Substitutions in a minibinder against a UspA domain-containing protein

The starting design is a 93-residue minibinder that sits edge-on against a UspA domain-containing protein from Actinomycetes. Every structure here is computed, and every effect comes from scoring a predicted interface rather than from measurement.

Target sequence: MTVLTAIAEGREGDHALTAGIAEARLLGTDLVLVNLRLSALDRSGVPEDPRTTVVERSGPGDRDPVDAVLDEIEARPDVDRLVIGLRRRSPVGKALLGSVSQRLLLESPVPVVAVKPPA

Starting binder: MSLIEKLEKVIEELKEEIEKLKKEKGIPSSIEISMSIDKIDDKKFIFGLYIKTPDGMEIMIGHGLSKDIDEIKIVKKKLKEILVEYLERFKNN

Folding the sequences together gives this model.
């Protein structure tokens, strides 16, 4: 069993990382981090337990971020959960989902856990 | 009845079921459960089921896409089952 987590830029990605680690520990699984940032993920924040794999981008011209995530899920038949972060646009904002998050919720072949930070 | 009106009815039904479950399971009123509807286009909506943690984070524990009546019923059943399983965890504390 494996939890796969998409790491977007900024705080959204930070919360996704934290939530992904927590979910994998709760379920007793391995963890895959799909880094959607343009820079390499700081490995000091990557846990030794659960066992963690980091998938980096192939540079600025890499695949669409959604396709990058979905391809990794399809390549790994043992992925049971996708973890993502959501943006809080405003306390009273009407659109809470960005285009990447929306597409992942629509297209993920596995259940999605999404975390939205405090206002 | 329009799709948005059917979604609003499902939301209201789930809200009633959530409050009943919280009372039956002895779940603290401080555990907030909410739902949102996000429009994709004129005929498609995503709605999410969220649990708010004491520190103010919201965790979407389930979601659904509603574009026809049969999917609305399936999404309602799915979200209810997810909610019941999640709430059972608070009985252990």
């Amino acid at each position: 069993m494996t939890v796969l987590t998409a790491i977007a830029e900024g705080r959204e990605g930070d919360h996704a990382l934290t939530a992904g680690i927590a979910e994998a520990r709760l379920l007793g699984t391995d963890l895959v981090l799909v880094n959607l940032r343009l820079s390499a993920l700081d490995r000091s924040g990557v846990p030794e337990d659960p066992r963690t794999t980091v998938v980096e981008r192939s540079g600025p011209g890499d695949r669409d971020p959604v396709d990058a995530v979905l391809d990794e899920i399809e390549a790994r038949p043992d992925v049971d959960r996708l973890v993502i972060g959501l943006r809080r646009r405003s306390p009273v904002g009407k659109a809470l989902l960005g285009s990447v998050s929306q597409r992942l919720l629509l297209e993920s072949p596995v259940p999605v856990v999404a975390v939205k930070p405090p206002a | 009845m329009s799709l948005i009106e059917k979604l609003e009815k499902v939301i209201e039904e789930l809200k009633e079921e959530i409050e009943k479950l919280k009372k039956e399971k002895g779940i603290p009123s401080s555990i907030e459960i909410s739902m949102s509807i996000d429009k994709i286009d004129d005929k498609k909506f995503i709605f999410g089921l969220y649990i708010k943690t004491p520190d103010g984070m919201e965790i979407m524990i389930g979601h659904g896409l509603s574009k026809d009546i049969d999917e609305i019923k399936i999404v309602k059943k799915k979200l209810k089952e997810i909610l019941v399983e999640y709430l059972e965890r608070f009985k252990n504390n």

The binder's third strand pairs with a target strand, with backbone hydrogen bonds from binder Glu58 and Met60 to target Lys116 and Ala114. Glu58 also forms salt bridges with target Arg88 and Lys116. Binder Ile40, His63 and Leu65 meet the target helix carrying Leu105 and Leu106, while binder Arg89 rests on target Leu26. Each round alters the running best, initially this design. Substitutions always refer to the binder.

Round 1. The p.Lys39Asn + p.Glu58Tyr + p.Arg89Thr variant is predicted to bind far less tightly than the running best. It has no reliable placement. Neutral tyrosine cannot form Glu58's salt bridges, and threonine has less reach toward target Leu26, so either may contribute.

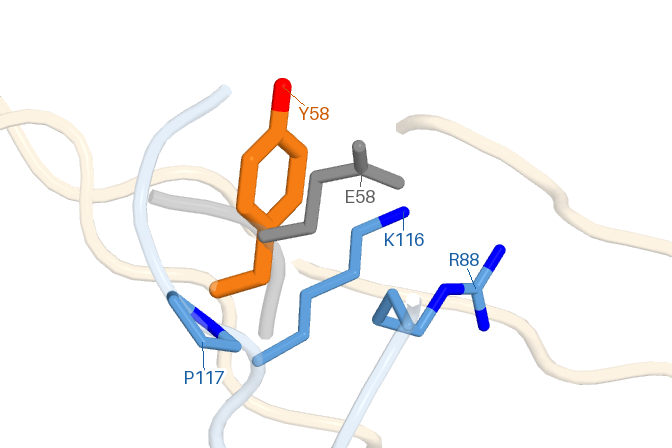
p.Glu58Tyr near target Arg88 and Lys116, with the old side chain gray, the new one orange and the target blue. The close-ups each come from a single predicted structure, whose polar contacts are dashed; the text counts only contacts that most of the models share.

Round 2. Seemingly, p.Asp38Glu + p.Met57Leu has lower predicted affinity than the running best. Binder Asp38 lies against target Leu97, and Met57 against target Val115 and Pro118. Both substitutions are conservative, and the uncertain pose leaves the loss unexplained.

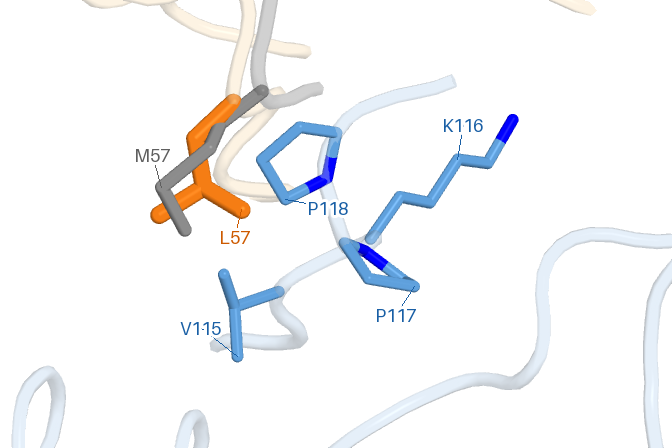
p.Met57Leu near target Val115 and Pro118.

Round 3. If p.Lys39Arg + p.Asp55Asn + p.Glu58Thr is tested, it is expected to come out far behind the running best. No dependable pose emerges. Binder Lys39 and Asp55 only graze the target, which casts suspicion on the lost charge at 58.

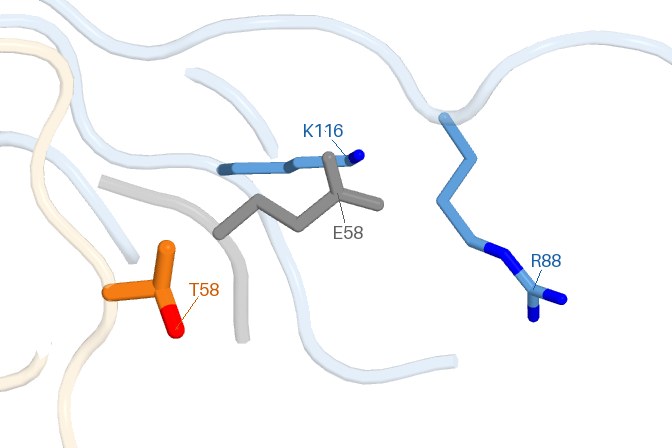
p.Glu58Thr near target Arg88 and Lys116.

Round 4. Engineering in p.Ile46Val + p.Asp55Gln should make the binder a looser partner, by prediction. Binder Ile46, on the second strand, only brushes target Leu97 and Gln102, and loop residue Asp55 brushes target Pro118. Such faint contacts do not explain the loss, and the new pose is uncertain.

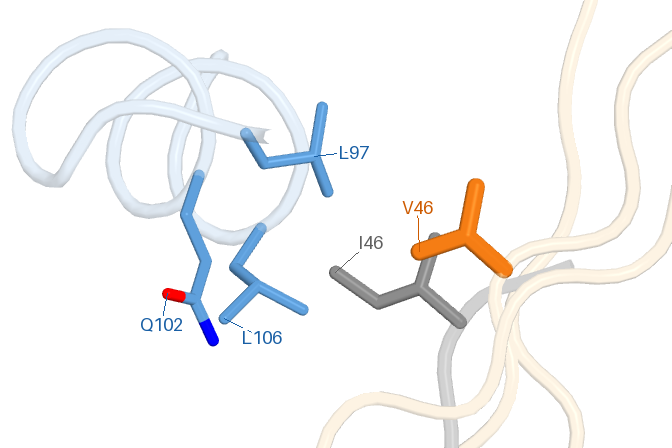
p.Ile46Val near target Leu97 and Gln102.

Round 5. The computed binding call for p.Ile46Ala + p.His63Tyr + p.Leu65Ile is a large loss. The variant cannot be placed with confidence. Binder His63 hydrogen-bonds to the backbone of target Leu105, and Leu65 covers target Leu106; reshaping both may spoil the fit against this helix.

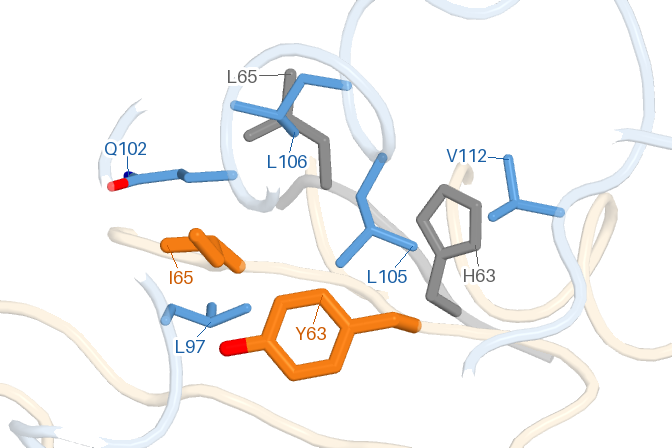
p.His63Tyr + p.Leu65Ile near target Leu105 and Leu106.

Round 6. With p.Glu58Lys + p.Ile59Ala + p.Met60Glu, predicted binding comes out much weaker. No pose is trustworthy, but the chemistry suggests why: lysine would face the positive target Arg88 and Lys116, and glutamate would bring charge to where Met60 meets nonpolar target Leu105 and Ala114.

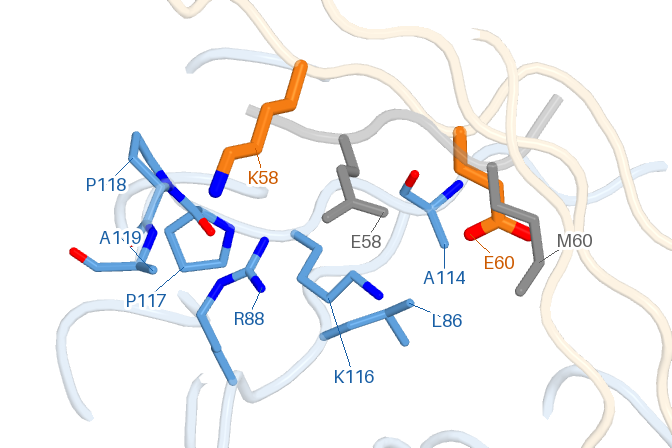
p.Met60Glu + p.Glu58Lys laid onto the earlier pose, near target Leu86, Arg88, Ala114 and Lys116.

Round 7. The p.Lys39Tyr + p.Glu58Pro + p.Arg89Met variant is predicted to bind less tightly than the running best. Its placement is unresolved. Proline lacks both glutamate's charge and a backbone NH, so it may pair poorly with target Lys116.

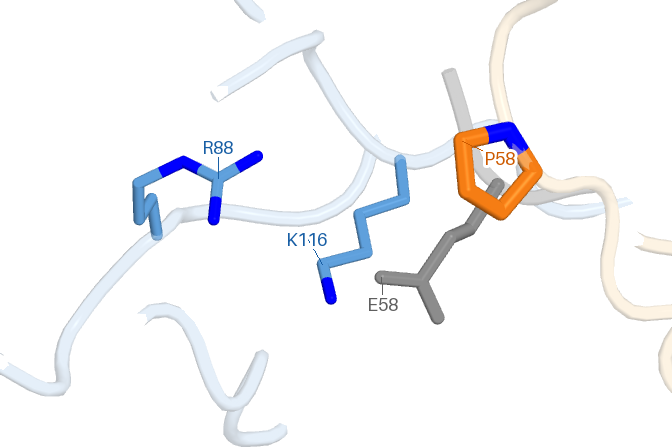
p.Glu58Pro near target Arg88 and Lys116.

Round 8. The modelled affinity of p.Ile46Leu + p.Met57Leu + p.Glu58Asp appears lower than that of the running best. Aspartate keeps the charge but may fall short of target Arg88 and Lys116. The pose is doubtful, however, and Leu57 also features in round 2's loss.

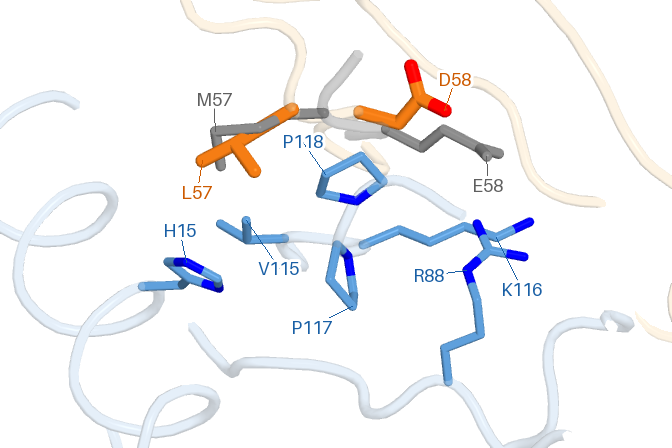
p.Met57Leu + p.Glu58Asp near target Arg88, Val115, Lys116 and Pro118.

Round 9. If tested, p.Asp38Met + p.Ile46Met is expected to finish behind the running best. Both positions lie near target Leu97, where methionine seems chemically reasonable. Without a credible pose, the loss goes unexplained.

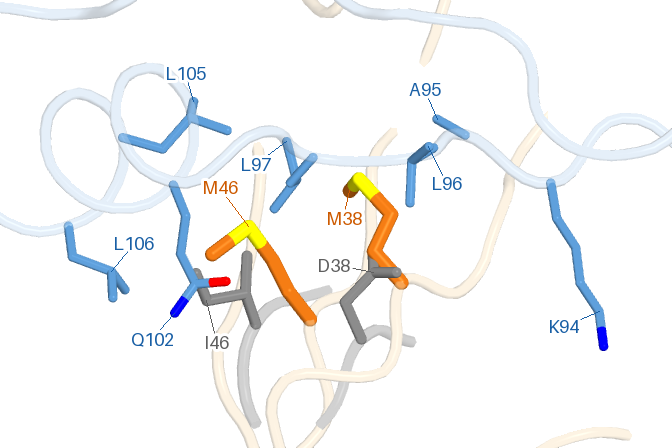
p.Asp38Met + p.Ile46Met near target Leu97 and Gln102.

Round 10. Given p.Gly56Leu + p.Ile59Val + p.Arg89Leu, the binder is predicted to be a far tighter partner. The pose shifts. Binder Leu56 reaches target Ala119, Val59 settles against target Val115, and Ile46 and Asp55 engage target Leu105 and Pro118. Leu89 makes no lasting contact, and binder Tyr50, Met57 and Met60 each give up some packing. A better fit along the strand plausibly outweighs this, though no substitution is isolated. This variant becomes the running best.

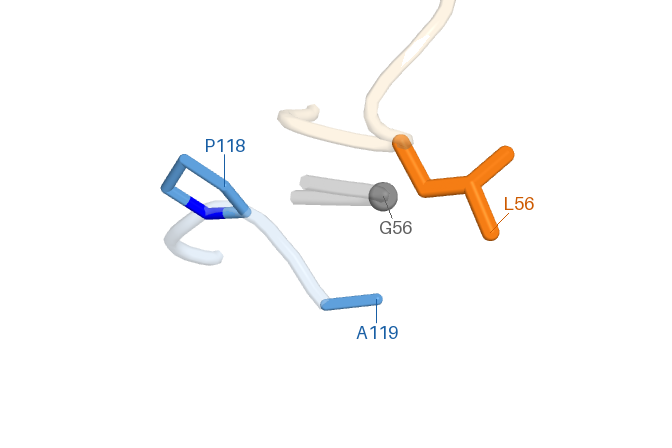
p.Gly56Leu near target Pro118 and Ala119.

Round 11. The predicted call for p.Glu58Ile + p.Ile61Leu is a large loss in binding. Binder Ile58 keeps the backbone bond to target Lys116 but loses glutamate's packing against target Arg89 and Lys116. Leu61 gains target Val113, yet binder Asp55 and Leu56 lose their packing at the target's tail. A branched nonpolar residue probably suits this basic patch poorly.

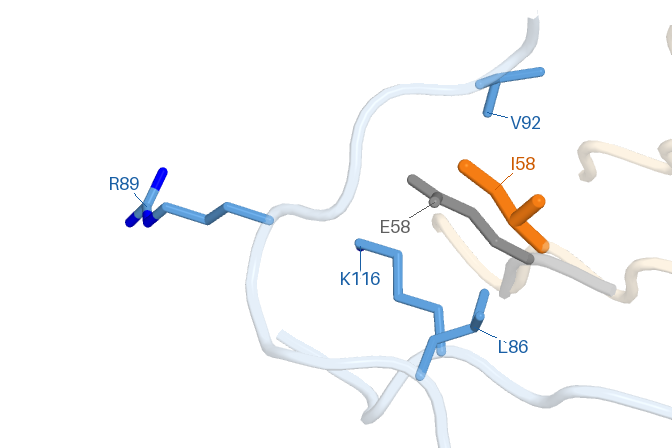
p.Glu58Ile near target Arg89 and Lys116.

Round 12. With p.Tyr86Gln + p.Leu89Arg, computed binding comes out stronger. On the binder's second helix, Gln86 keeps tyrosine's hydrogen bond to target Glu23 while shedding its packing. The restored Arg89 forms a salt bridge with that glutamate and lies along target Leu26. Binder Glu85 also gains target Leu27, and Leu56 a backbone bond to target Lys116. The smaller glutamine may make room for arginine. Both carry forward into the new running best.

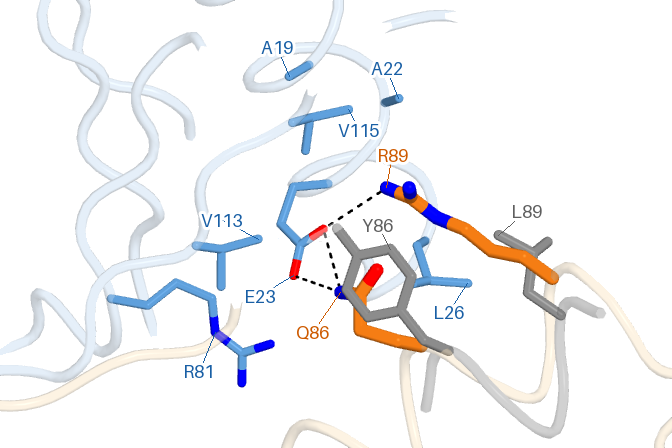
p.Tyr86Gln + p.Leu89Arg near target Glu23 and Leu26.

Round 13. The p.Leu56Gln + p.Lys78Glu variant is predicted to bind far less tightly than the running best. Binder Gln56 loses the bond to target Lys116 and the contact with target Ala119, and Asp55's backbone bond to Ala119 goes too. Glu78 still meets target Pro111, but Leu79 no longer does. Loosening at both sites may outweigh a regained salt bridge between binder Glu58 and target Arg88.

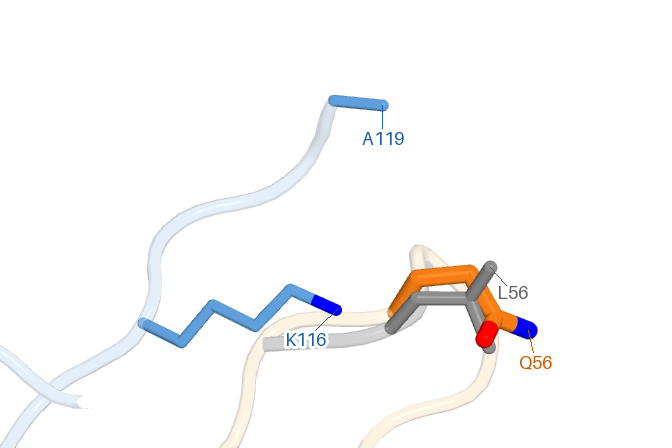
p.Leu56Gln near target Lys116 and Ala119.

Round 14. Seemingly, p.Phe45Thr + p.Leu56Phe + p.Ile61Val lowers the predicted affinity. Binder positions 45 and 61 contribute little contact either way. Phe56 lies against target Arg88 and Lys116 instead of Ala119, and binder Asp55 and Met57 lose target Pro118. The ring may pull this end of the strand away from the tail.

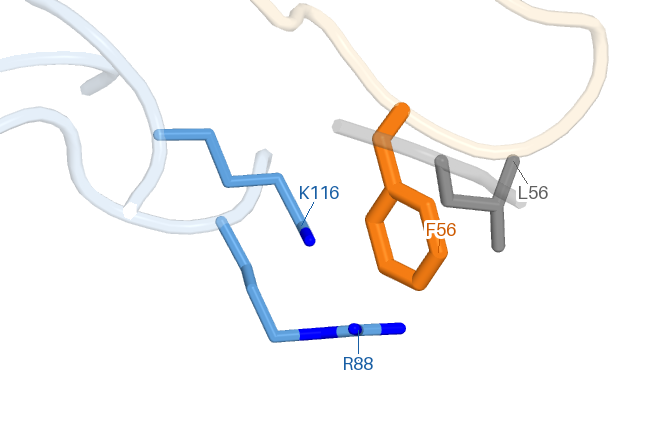
p.Leu56Phe near target Arg88 and Lys116, with the old binder laid onto the new pose.

Round 15. If p.Lys44Asn + p.Val59Gln + p.Leu79Tyr is tested, predictions put it far behind the running best. Binder Asn44 gains target Leu106, but Gln59 trades target Val115 for Val113, Tyr79 only skims target Pro111, and Asp55 lets go of the tail. These nonpolar surfaces probably prefer the original aliphatic residues.

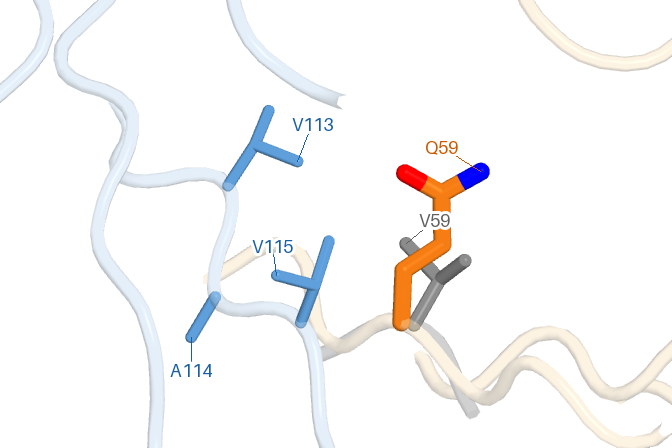
p.Val59Gln near target Val113 and Val115.

Round 16. Engineering in p.His63Gln + p.Gly64Pro is expected to give the target a much looser partner. Binder Gln63 still touches target Pro111. Pro64 meets target Leu106 but loses glycine's backbone bond to target Leu105, and bonds to the distant tail also vanish. Proline's rigid backbone may displace the strand.

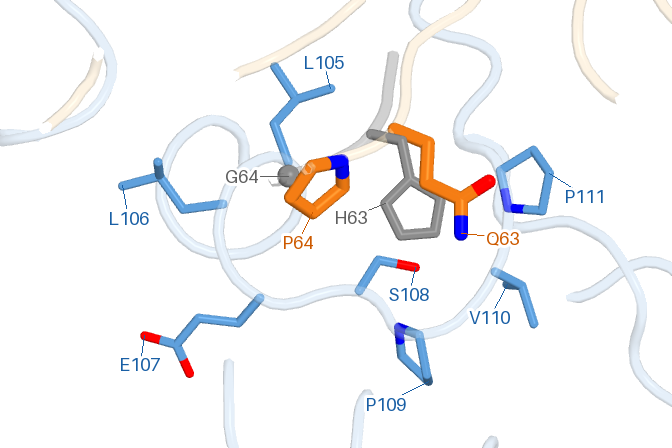
p.His63Gln + p.Gly64Pro near target Leu105, Leu106 and Pro111.

Round 17. The computed binding call for p.Leu56Gly + p.Gly62Thr + p.His63Gln is essentially no change. Binder Gly56 keeps the backbone bond to target Lys116 but loses target Ala119, while Ile46 and Gly64 lose target Leu105. In apparent compensation, Thr62 covers Leu105 and Gln63 hydrogen-bonds to the backbone of target Pro109. Leu56 is thus dispensable in this combination, and Pro64 looks the likelier cause in round 16. The running best stands.

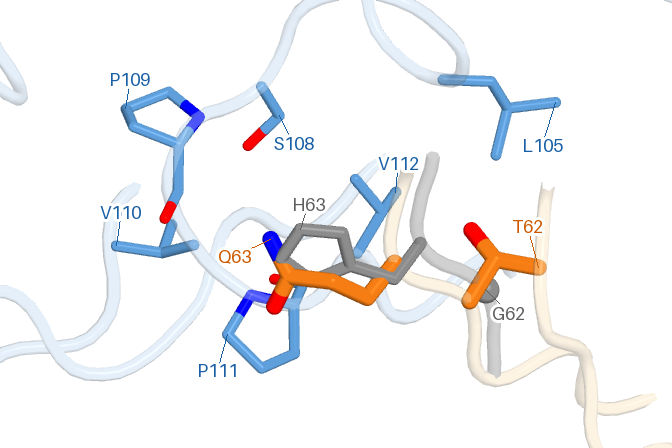
p.His63Gln + p.Gly62Thr near target Leu105, Pro109 and Pro111.

Round 18. With p.Glu32Ala + p.Glu58Gln + p.Ile61Gln, modelled binding comes out far weaker. No convincing pose is found. Binder Glu32 has no stable target contact to lose, so the likelier causes are neutralizing Glu58 beside target Arg89 and Lys116, or placing polar Gln61 near target Val112.

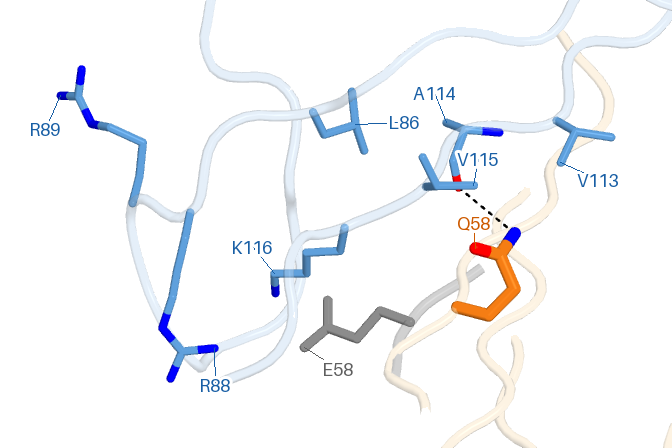
p.Glu58Gln near target Arg89 and Lys116.

Round 19. The p.Leu79Glu + p.Glu85Lys variant is predicted to bind much less tightly than the running best. Its position on the target is uncertain. Glu79 replaces a nonpolar contact with target Pro111, and Lys85 could turn a salt bridge with target Arg81 into repulsion.

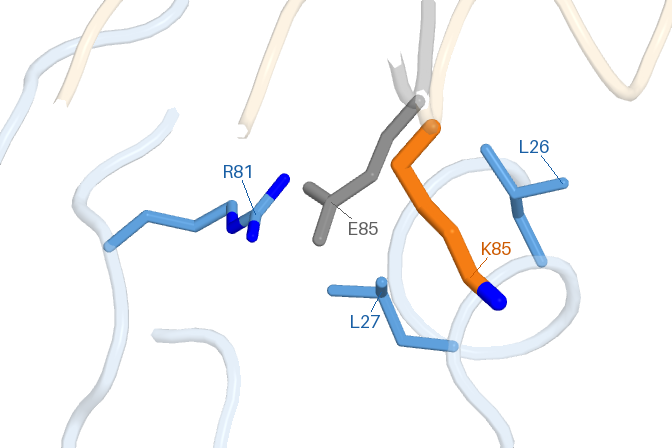
p.Glu85Lys near target Leu27 and Arg81.

The best design overall comes from round 12 and carries p.Gly56Leu + p.Ile59Val + p.Tyr86Gln relative to the start. Its interface is confidently modelled, and its predicted binding is far stronger than the starting design's.

Final binder: MSLIEKLEKVIEELKEEIEKLKKEKGIPSSIEISMSIDKIDDKKFIFGLYIKTPDLMEVMIGHGLSKDIDEIKIVKKKLKEILVEQLERFKNN

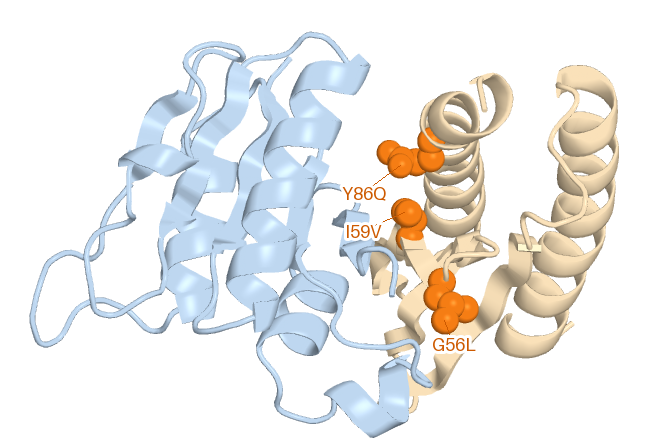
The final complex, with the target pale blue, the binder pale orange and side chains that differ from the start as orange spheres.

The predictions favor a binder strand whose backbone, at positions 55 to 64, hydrogen-bonds to target Ala119, Lys116, Ala114, Val112 and Leu105. They favor nonpolar side chains at binder 57, 59 and 60 for target Pro118, Val115 and Leu105, at 40 and 46 for target Leu106, and at 79 and 82 for target Pro111. Charges should complement the target: binder Glu58 beside target Arg89 and Lys116, Glu85 against target Arg81, and Arg89, supported by Gln86, against target Glu23.

Every variant replacing binder Glu58 fares worse, although each carries other substitutions too. With the same caveat, the predictions argue against proline in the pairing strand, glutamine or phenylalanine at 56, polar residues at 59, 60 and 79, and a positive charge at 85.